A glycine sits partway along one helix of the target, a DsrH family protein from Methanothrix, and with no side chain it leaves a low spot between a phenylalanine and an asparagine. The site continues along that helix and across neighbouring, largely hydrophobic strands, with an arginine at its edge. The design is a helical minibinder of 82 residues. All structures here are computed, and every verdict on binding comes from scoring those modelled interfaces, with nothing measured.

Target sequence: MGPVVFLVDSPPYSYERAFGALNAAAVCLPIGSAVALYADGVYLALADQRGHLAGLLYAYPEIDVFAHEPSMAERGLLSCDLLDRVEMLDDLEFVERIKSFRAMVVM

Starting binder: MESSRERMIKLFRKDRTRAQRIIYFLKIFVEAEENGNEDLLEVLREVISVASKKYKDVFKELYKAFSDVGVDEFLDVFEELQ

Predicted starting complex, target first:
Amino acid sequence: MGPVVFLVDSPPYSYERAFGALNAAAVCLPIGSAVALYADGVYLALADQRGHLAGLLYAYPEIDVFAHEPSMAERGLLSCDLLDRVEMLDDLEFVERIKSFRAMVVM
Amino acid sequence: MESSRERMIKLFRKDRTRAQRIIYFLKIFVEAEENGNEDLLEVLREVISVASKKYKDVFKELYKAFSDVGVDEFLDVFEELQ
């Protein structure tokens, strides 16, 4: 349980909503935080992607990241090479994980 | 006497990672204030009270600069310095 989860639900292309989420989550880390990947945000979970966003999570190894598995499936990403550190959650697990935080910020 | 912009530039040069983290957090705080989201603000203020111990000097200087000119202006300057 932490105070804040940062939801990334848009593609990383438009600047760095994921980058901002990870930076803000780092400030919140002493009392608990996470980044949740939903809809187009789930592309952040791909391993071995070119560009700064593909390596973005390596710069923040201390931040918990979880992804909405149905969003991954809808985009055909479950057969791709995915980052092991990203926890994959089904619908119920995803909602319950988000509810365990006091607040959710949509990036 | 230093301007808020000059202070921000010095903070980024001294400790880019911590300054960057605090600026993105403050942007969220500002948006919550602008939207009147008091439930979120309550949580964010609790984060500040704990985080200020770890980010003491950088947080204080950025908060002063934010009070003067706003976080978005500093993000624009930061992007120009990259």

The binder meets the site with its second and third helices. Each round makes substitutions in the incumbent, the best design so far, and is judged against it.

## Round 1: Y24M+E46D

The binder's Tyr24, on helix 2, lies over the target's Phe19, Gly20 and Asn23, while Glu46, on helix 3, forms a salt bridge with the target's Arg102. Replacing them with methionine and aspartate is predicted to impair binding severely, and the complex cannot be modelled with confidence. Methionine lacks a flat face to lay over the glycine, and aspartate has less reach toward the arginine; either could be responsible.

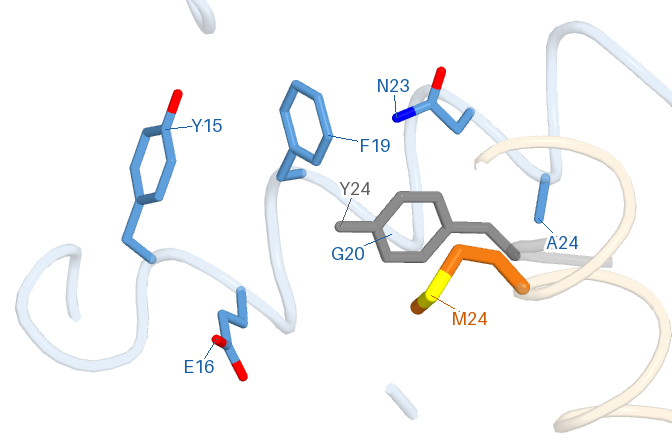
Y24M near the target's Phe19, Gly20 and Asn23, with the old side chain gray, the new one orange and target residues blue. Only one of the repeated predictions is pictured each time, with dashes for its possible hydrogen bonds; the text counts only contacts that most of the models share.

## Round 2: Y24W+I28V

Tyr24 now becomes tryptophan, and the binder's Ile28, which rests against the target's Phe6, Val105 and Met107, becomes valine. The pair is predicted to improve binding and makes the new incumbent. Trp24 keeps the tyrosine's contacts and also reaches the target's Met107, while Val28 retains the isoleucine's partners. A broader ring plausibly covers the low spot at Gly20 better, though the gain cannot be divided between the substitutions.

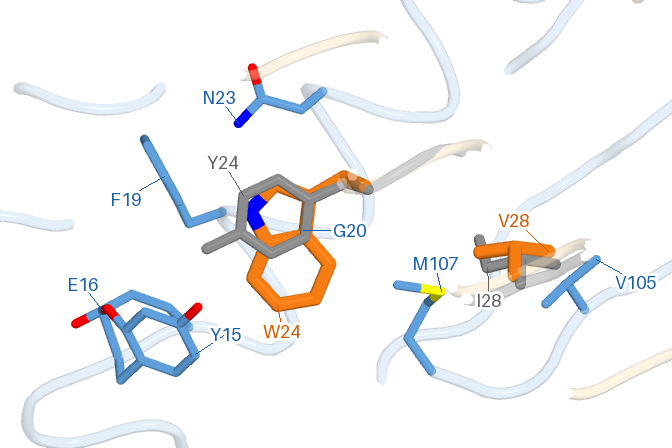
Y24W+I28V with the target's Phe19, Gly20, Asn23, Val105 and Met107.

## Round 3: F25H

The binder's Phe25, on helix 2, leans on the target's Val27 and Cys28. Histidine here brings a large predicted loss, with no reliable placement of the binder. This target patch is nonpolar, so a smaller ring whose nitrogens need hydrogen-bond partners is probably poorly suited to it.

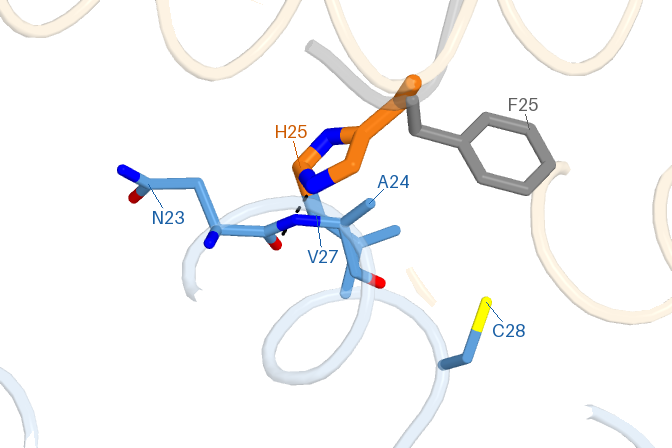
F25H beside the target's Val27 and Cys28.

## Round 4: L40Y+Q82D

Leu40, on the binder's helix 3, touches the target's Val105 on a strand; Gln82, at the binder's C terminus, makes no lasting target contact. The variant scores far below the incumbent and yields no trustworthy complex. I suspect tyrosine is too bulky for the space against the strand, although the aspartate is not tested separately.

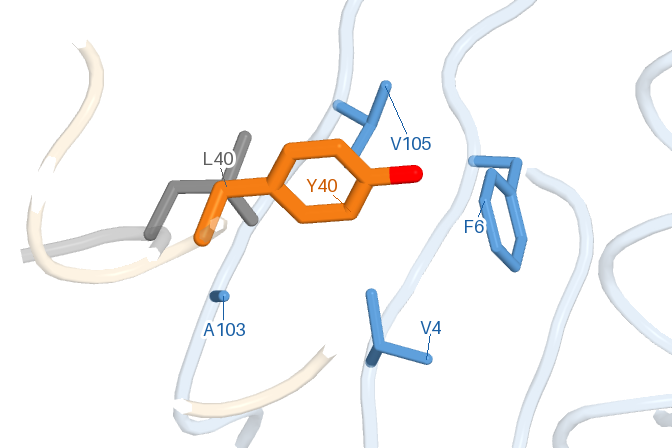
L40Y near the target's Val4, Phe6, Ala103 and Val105.

## Round 5: I22L+Q82E

The binder's Ile22, on helix 2, only grazes the target's Val27, and Gln82 is again the free terminal residue. Together the substitutions are predicted to weaken binding. Leu22 sits more fully against Val27 and Glu82 stays clear of the target, but the binder's Arg21 loses the target's Asn23 and its Val50 loses the target's Pro30. A closer fit at one spot may have shifted the binder at the expense of others.

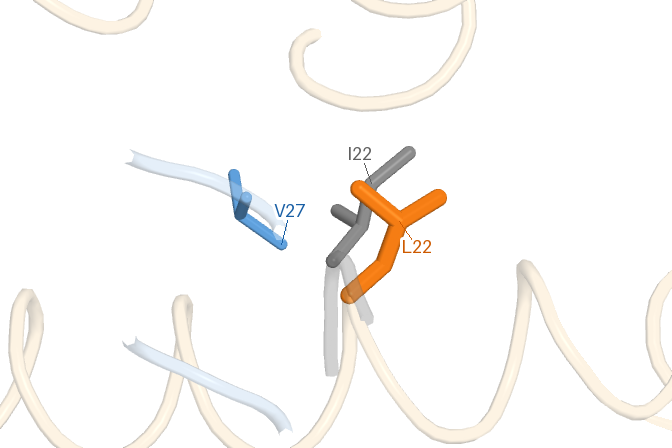
I22L next to the target's Val27.

## Round 6: W24N

The incumbent's Trp24 spans the target's Phe19, Gly20, Asn23 and Met107. Asparagine is predicted to be strongly deleterious, and the binder no longer settles into a credible pose. With only this substitution made, the loss belongs to position 24. A short amide presumably cannot cover the surface that the indole buries.

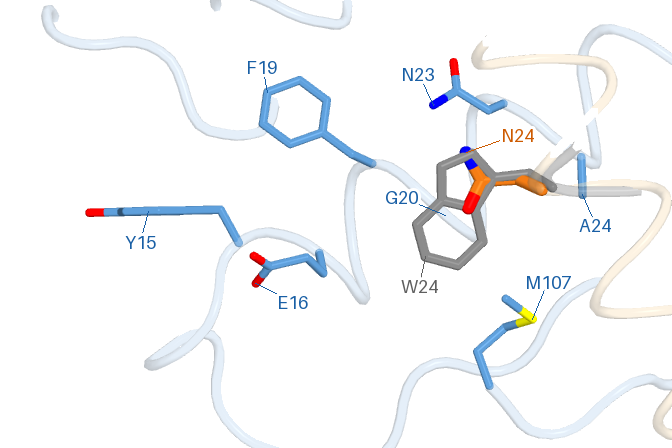
W24N with the target's Phe19, Gly20, Asn23 and Met107.

## Round 7: Q20H+V47Y

The binder's Gln20, on helix 2, contacts the target's Phe19, and Val47, on helix 3, sits against the target's Val27, Cys28 and Ile31. The prediction is a large loss of binding, without a dependable structure. Tyrosine may well prop apart helices that approach closely at position 47, but the histidine could also contribute.

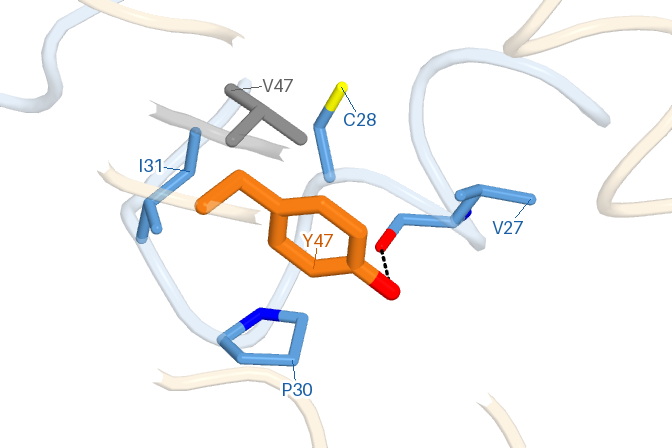
V47Y facing the target's Val27, Cys28, Pro30 and Ile31.

## Round 8: A51S+V77I

Ala51, in the binder's loop after helix 3, just brushes the target's Val27, and Val77, on helix 5, has no persistent target contact. This variant is predicted to strengthen binding and takes over as incumbent. Ser51 still only brushes Val27, and Ile77 remains off the interface. The binder's Val28 even loses the target's Phe6, and its Val50 loses the target's Pro30. The contacts do not explain the gain; an effect on the binder's own fold is possible.

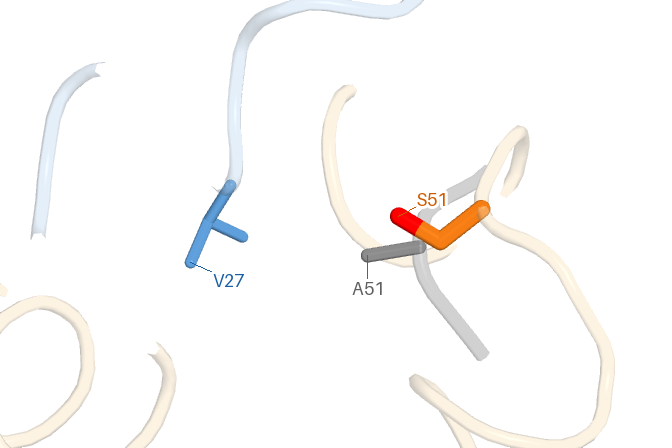
A51S near the target's Val27.

## Round 9: L62F

Leu62, on the binder's helix 4, does not engage the target. Phenylalanine is predicted to be neutral, so the incumbent stays. Phe62 is likewise out of contact, while the binder's Arg21 gains a hydrogen bond to the target's Tyr60 and Trp24 loses the target's Phe19. These indirect shifts may cancel, or may simply matter little.

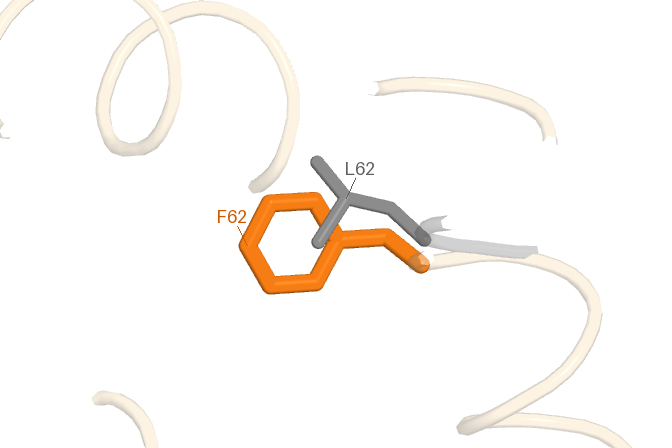
L62F, with no target residue close enough to be drawn.

## Round 10: V43A+L44I

The binder's Val43, on helix 3, nestles against the target's Pro3, Arg102 and Ala103, whereas adjacent Leu44 has no consistent target partner. Predicted binding falls sharply, and the model cannot place the binder confidently. Alanine could leave a gap against the target, or the β-branched isoleucine could disturb the binder's own packing.

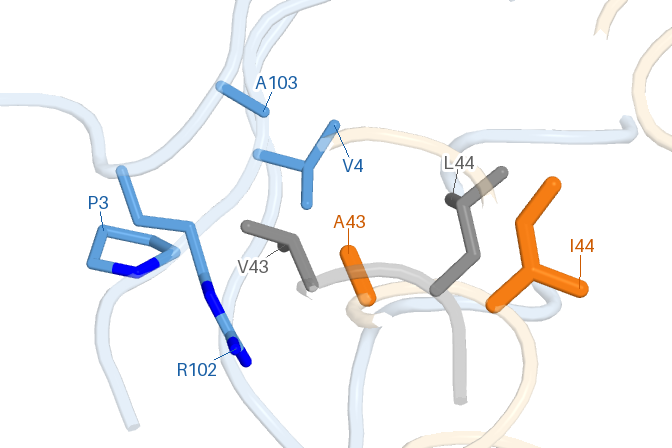
V43A+L44I with the target's Pro3, Val4, Arg102 and Ala103.

## Round 11: W24F+F25V

In the present incumbent, Trp24 covers the target's Glu16, Phe19, Gly20 and Asn23, and Phe25 still meets the target's Val27 and Cys28. Shrinking both is predicted to impair binding heavily, leaving no convincing complex. Both replacements are hydrophobic, which suggests that size and shape matter too. Since the ring at 25 is removed at the same time, this says little about phenylalanine alone at 24.

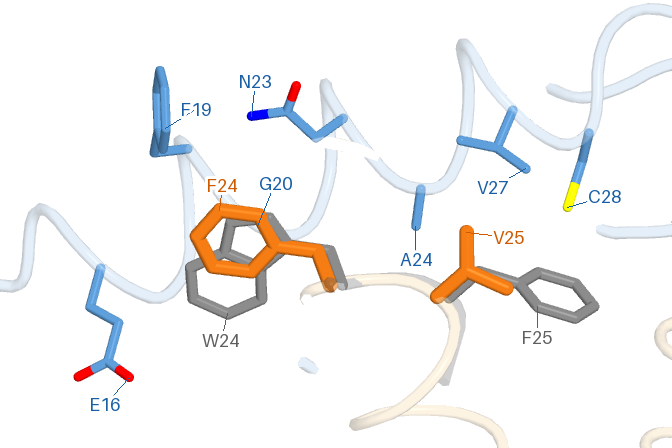
W24F+F25V along the target helix bearing Phe19, Gly20, Asn23, Val27 and Cys28.

## Round 12: R21S+W24N

The binder's Arg21, on helix 2, lies along the target's Asn23 and Ala26, close to Trp24 over the target's Gly20. The variant scores far below the incumbent, and its pose is uncertain. W24N caused a large predicted loss alone in round 6, so it probably suffices here. Serine does not rescue it, but its own effect is unknown.

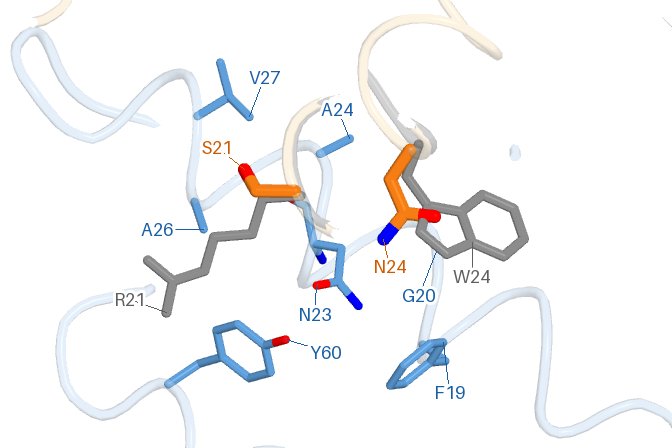
R21S+W24N laid onto the earlier design's pose, with the target's Phe19, Gly20, Asn23 and Ala26.

## Round 13: W24V

Valine alone replaces the binder's Trp24 over the target's Glu16, Phe19, Gly20 and Asn23. A large predicted loss follows, again with no reliable docking. Small side chains have now fared badly here whether polar or nonpolar, so the likely requirement is a broad surface that reaches down to the glycine.

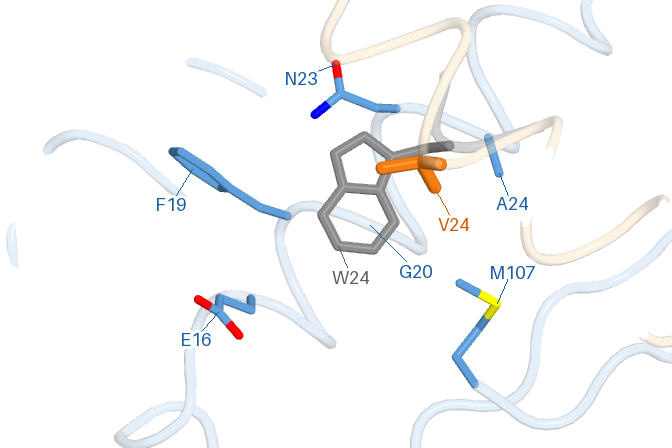
W24V with the target's Glu16, Phe19, Gly20 and Asn23.

## Round 14: V47A

The binder's Val47 contacts the target's Val27, Cys28 and Ile31. Trimming it to alanine is predicted to be beneficial, and the variant becomes the incumbent. Ala47 gives up Val27 but keeps Cys28 and Ile31. Elsewhere, the binder's Val28 regains the target's Phe6, Val43 reaches the target's Val4, and Glu42 forms a salt bridge with the target's Arg102. My reading is that the smaller side chain lets helix 3 seat more snugly, which would also fit the result with tyrosine in round 7.

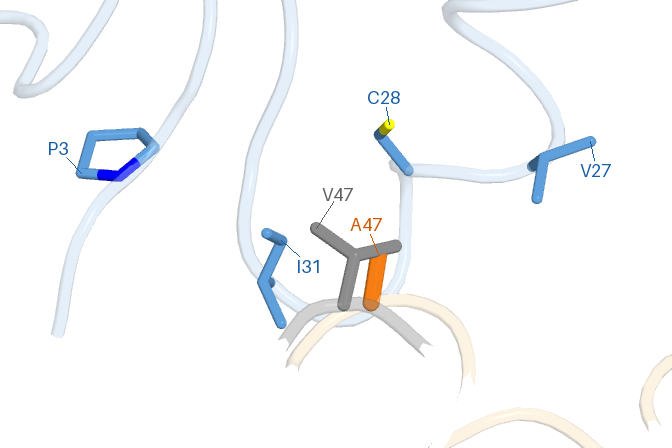
V47A with the target's Pro3, Val27, Cys28 and Ile31.

## Round 15: E42K+E46I

On the binder's helix 3, Glu42 now holds the salt bridge to the target's Arg102, and Glu46 rests against the target's Ile31. Replacing both is predicted to weaken binding greatly, and no confident complex emerges. Lysine would put a positive charge beside the arginine, a plausible cause, though the isoleucine cannot be cleared.

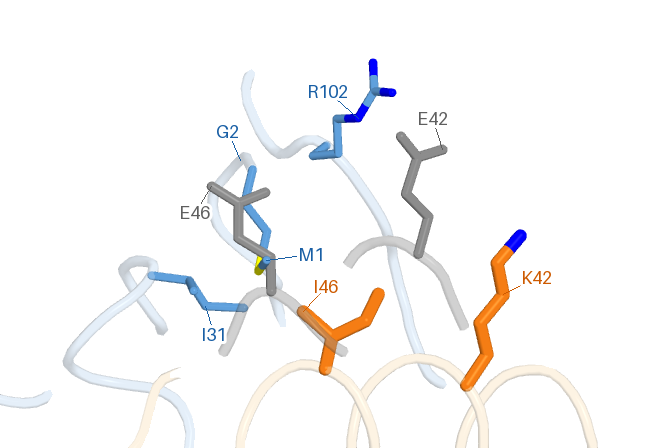
E42K+E46I near the target's Ile31 and Arg102.

## Round 16: E42W+A47V

Tryptophan replaces the binder's Glu42, the partner of the target's Arg102, and valine returns in place of Ala47, against the target's Cys28 and Ile31. The result scores far below the incumbent. Trp42 touches Arg102 but cannot form the salt bridge, and Val47 recovers the target's Val27.

The binder also adds contacts from Trp24 to the target's Met107, Leu40 to Ala103 and Tyr55 to Val27, while losing Gln20's hydrogen bond to the target's Asn23 and Ile22's contact with Val27. The added packing evidently does not compensate. Undoing round 14 probably accounts for part of the predicted loss, and the missing charge pair may account for more.

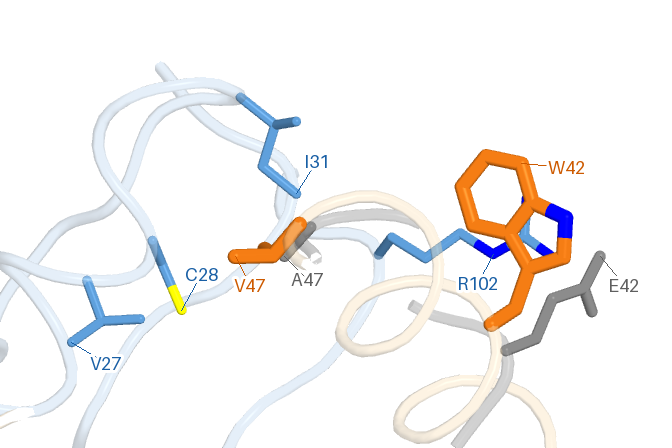
E42W+A47V with the target's Val27, Cys28, Ile31 and Arg102.

## Round 17: W24Q+E42Y

The binder's Trp24 covers the target's Glu16, Phe19, Gly20 and Asn23, and Glu42 pairs with the target's Arg102. Glutamine and tyrosine are predicted to be highly deleterious, with no well-defined pose. The variant removes both the ring and the charge, and the earlier substitutions at 24 suggest that losing the ring could be enough.

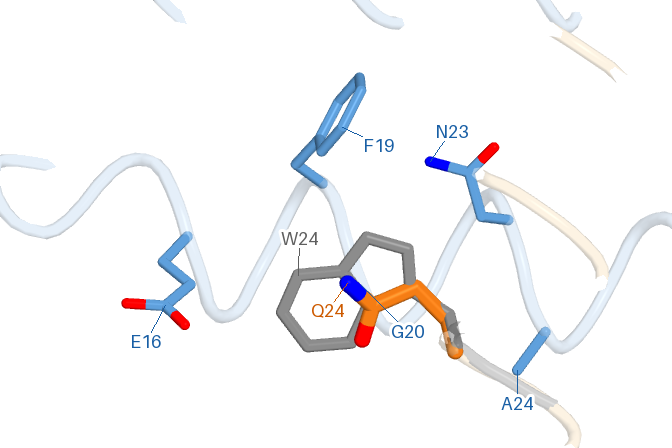
W24Q laid onto the earlier design's pose, with the target's Glu16, Phe19, Gly20 and Asn23.

## The resulting design

The best design is the incumbent from round 14, carrying Y24W+I28V+V47A+A51S+V77I. It is predicted to bind far better than the starting design, and its interface is modelled with confidence.

Final binder: MESSRERMIKLFRKDRTRAQRIIWFLKVFVEAEENGNEDLLEVLREAISVSSKKYKDVFKELYKAFSDVGVDEFLDIFEELQ

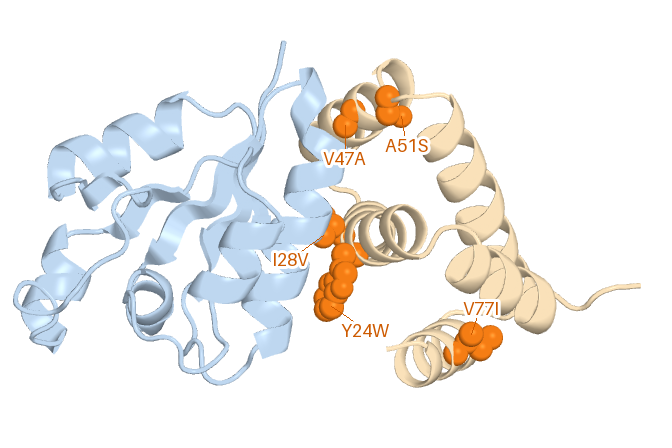
The whole final complex, with the target pale blue, the binder pale orange and side chains that differ from the start as orange spheres.

## What the target asks of a binder

On the binder's helix 2, the predictions favor a large aromatic at 24, tryptophan in the best design, over the target's Gly20, and phenylalanine at 25 against the target's Val27 and Cys28. Single substitutions support both positions: avoid small residues at 24 and histidine at 25. Valine at 28 suits the target's Phe6, Val105 and Met107. Around this core, the binder's Gln20 hydrogen-bonds to the target's Asn23, Arg21 lies along Asn23 and Ala26, and Ile22 meets Val27.

On helix 3, the predictions favor a small residue at 47, where alanine scores above valine against the target's Cys28 and Ile31. They also lean toward moderate aliphatic side chains at 40 and 43, facing the target's Val105 and Val4, and glutamates at 42 and 46, beside the target's Arg102 and Ile31, though those preferences rest on paired substitutions. The models argue for caution with bulky rings at 40 and 47, and with any replacement that removes or reverses the negative charge beside the target's Arg102.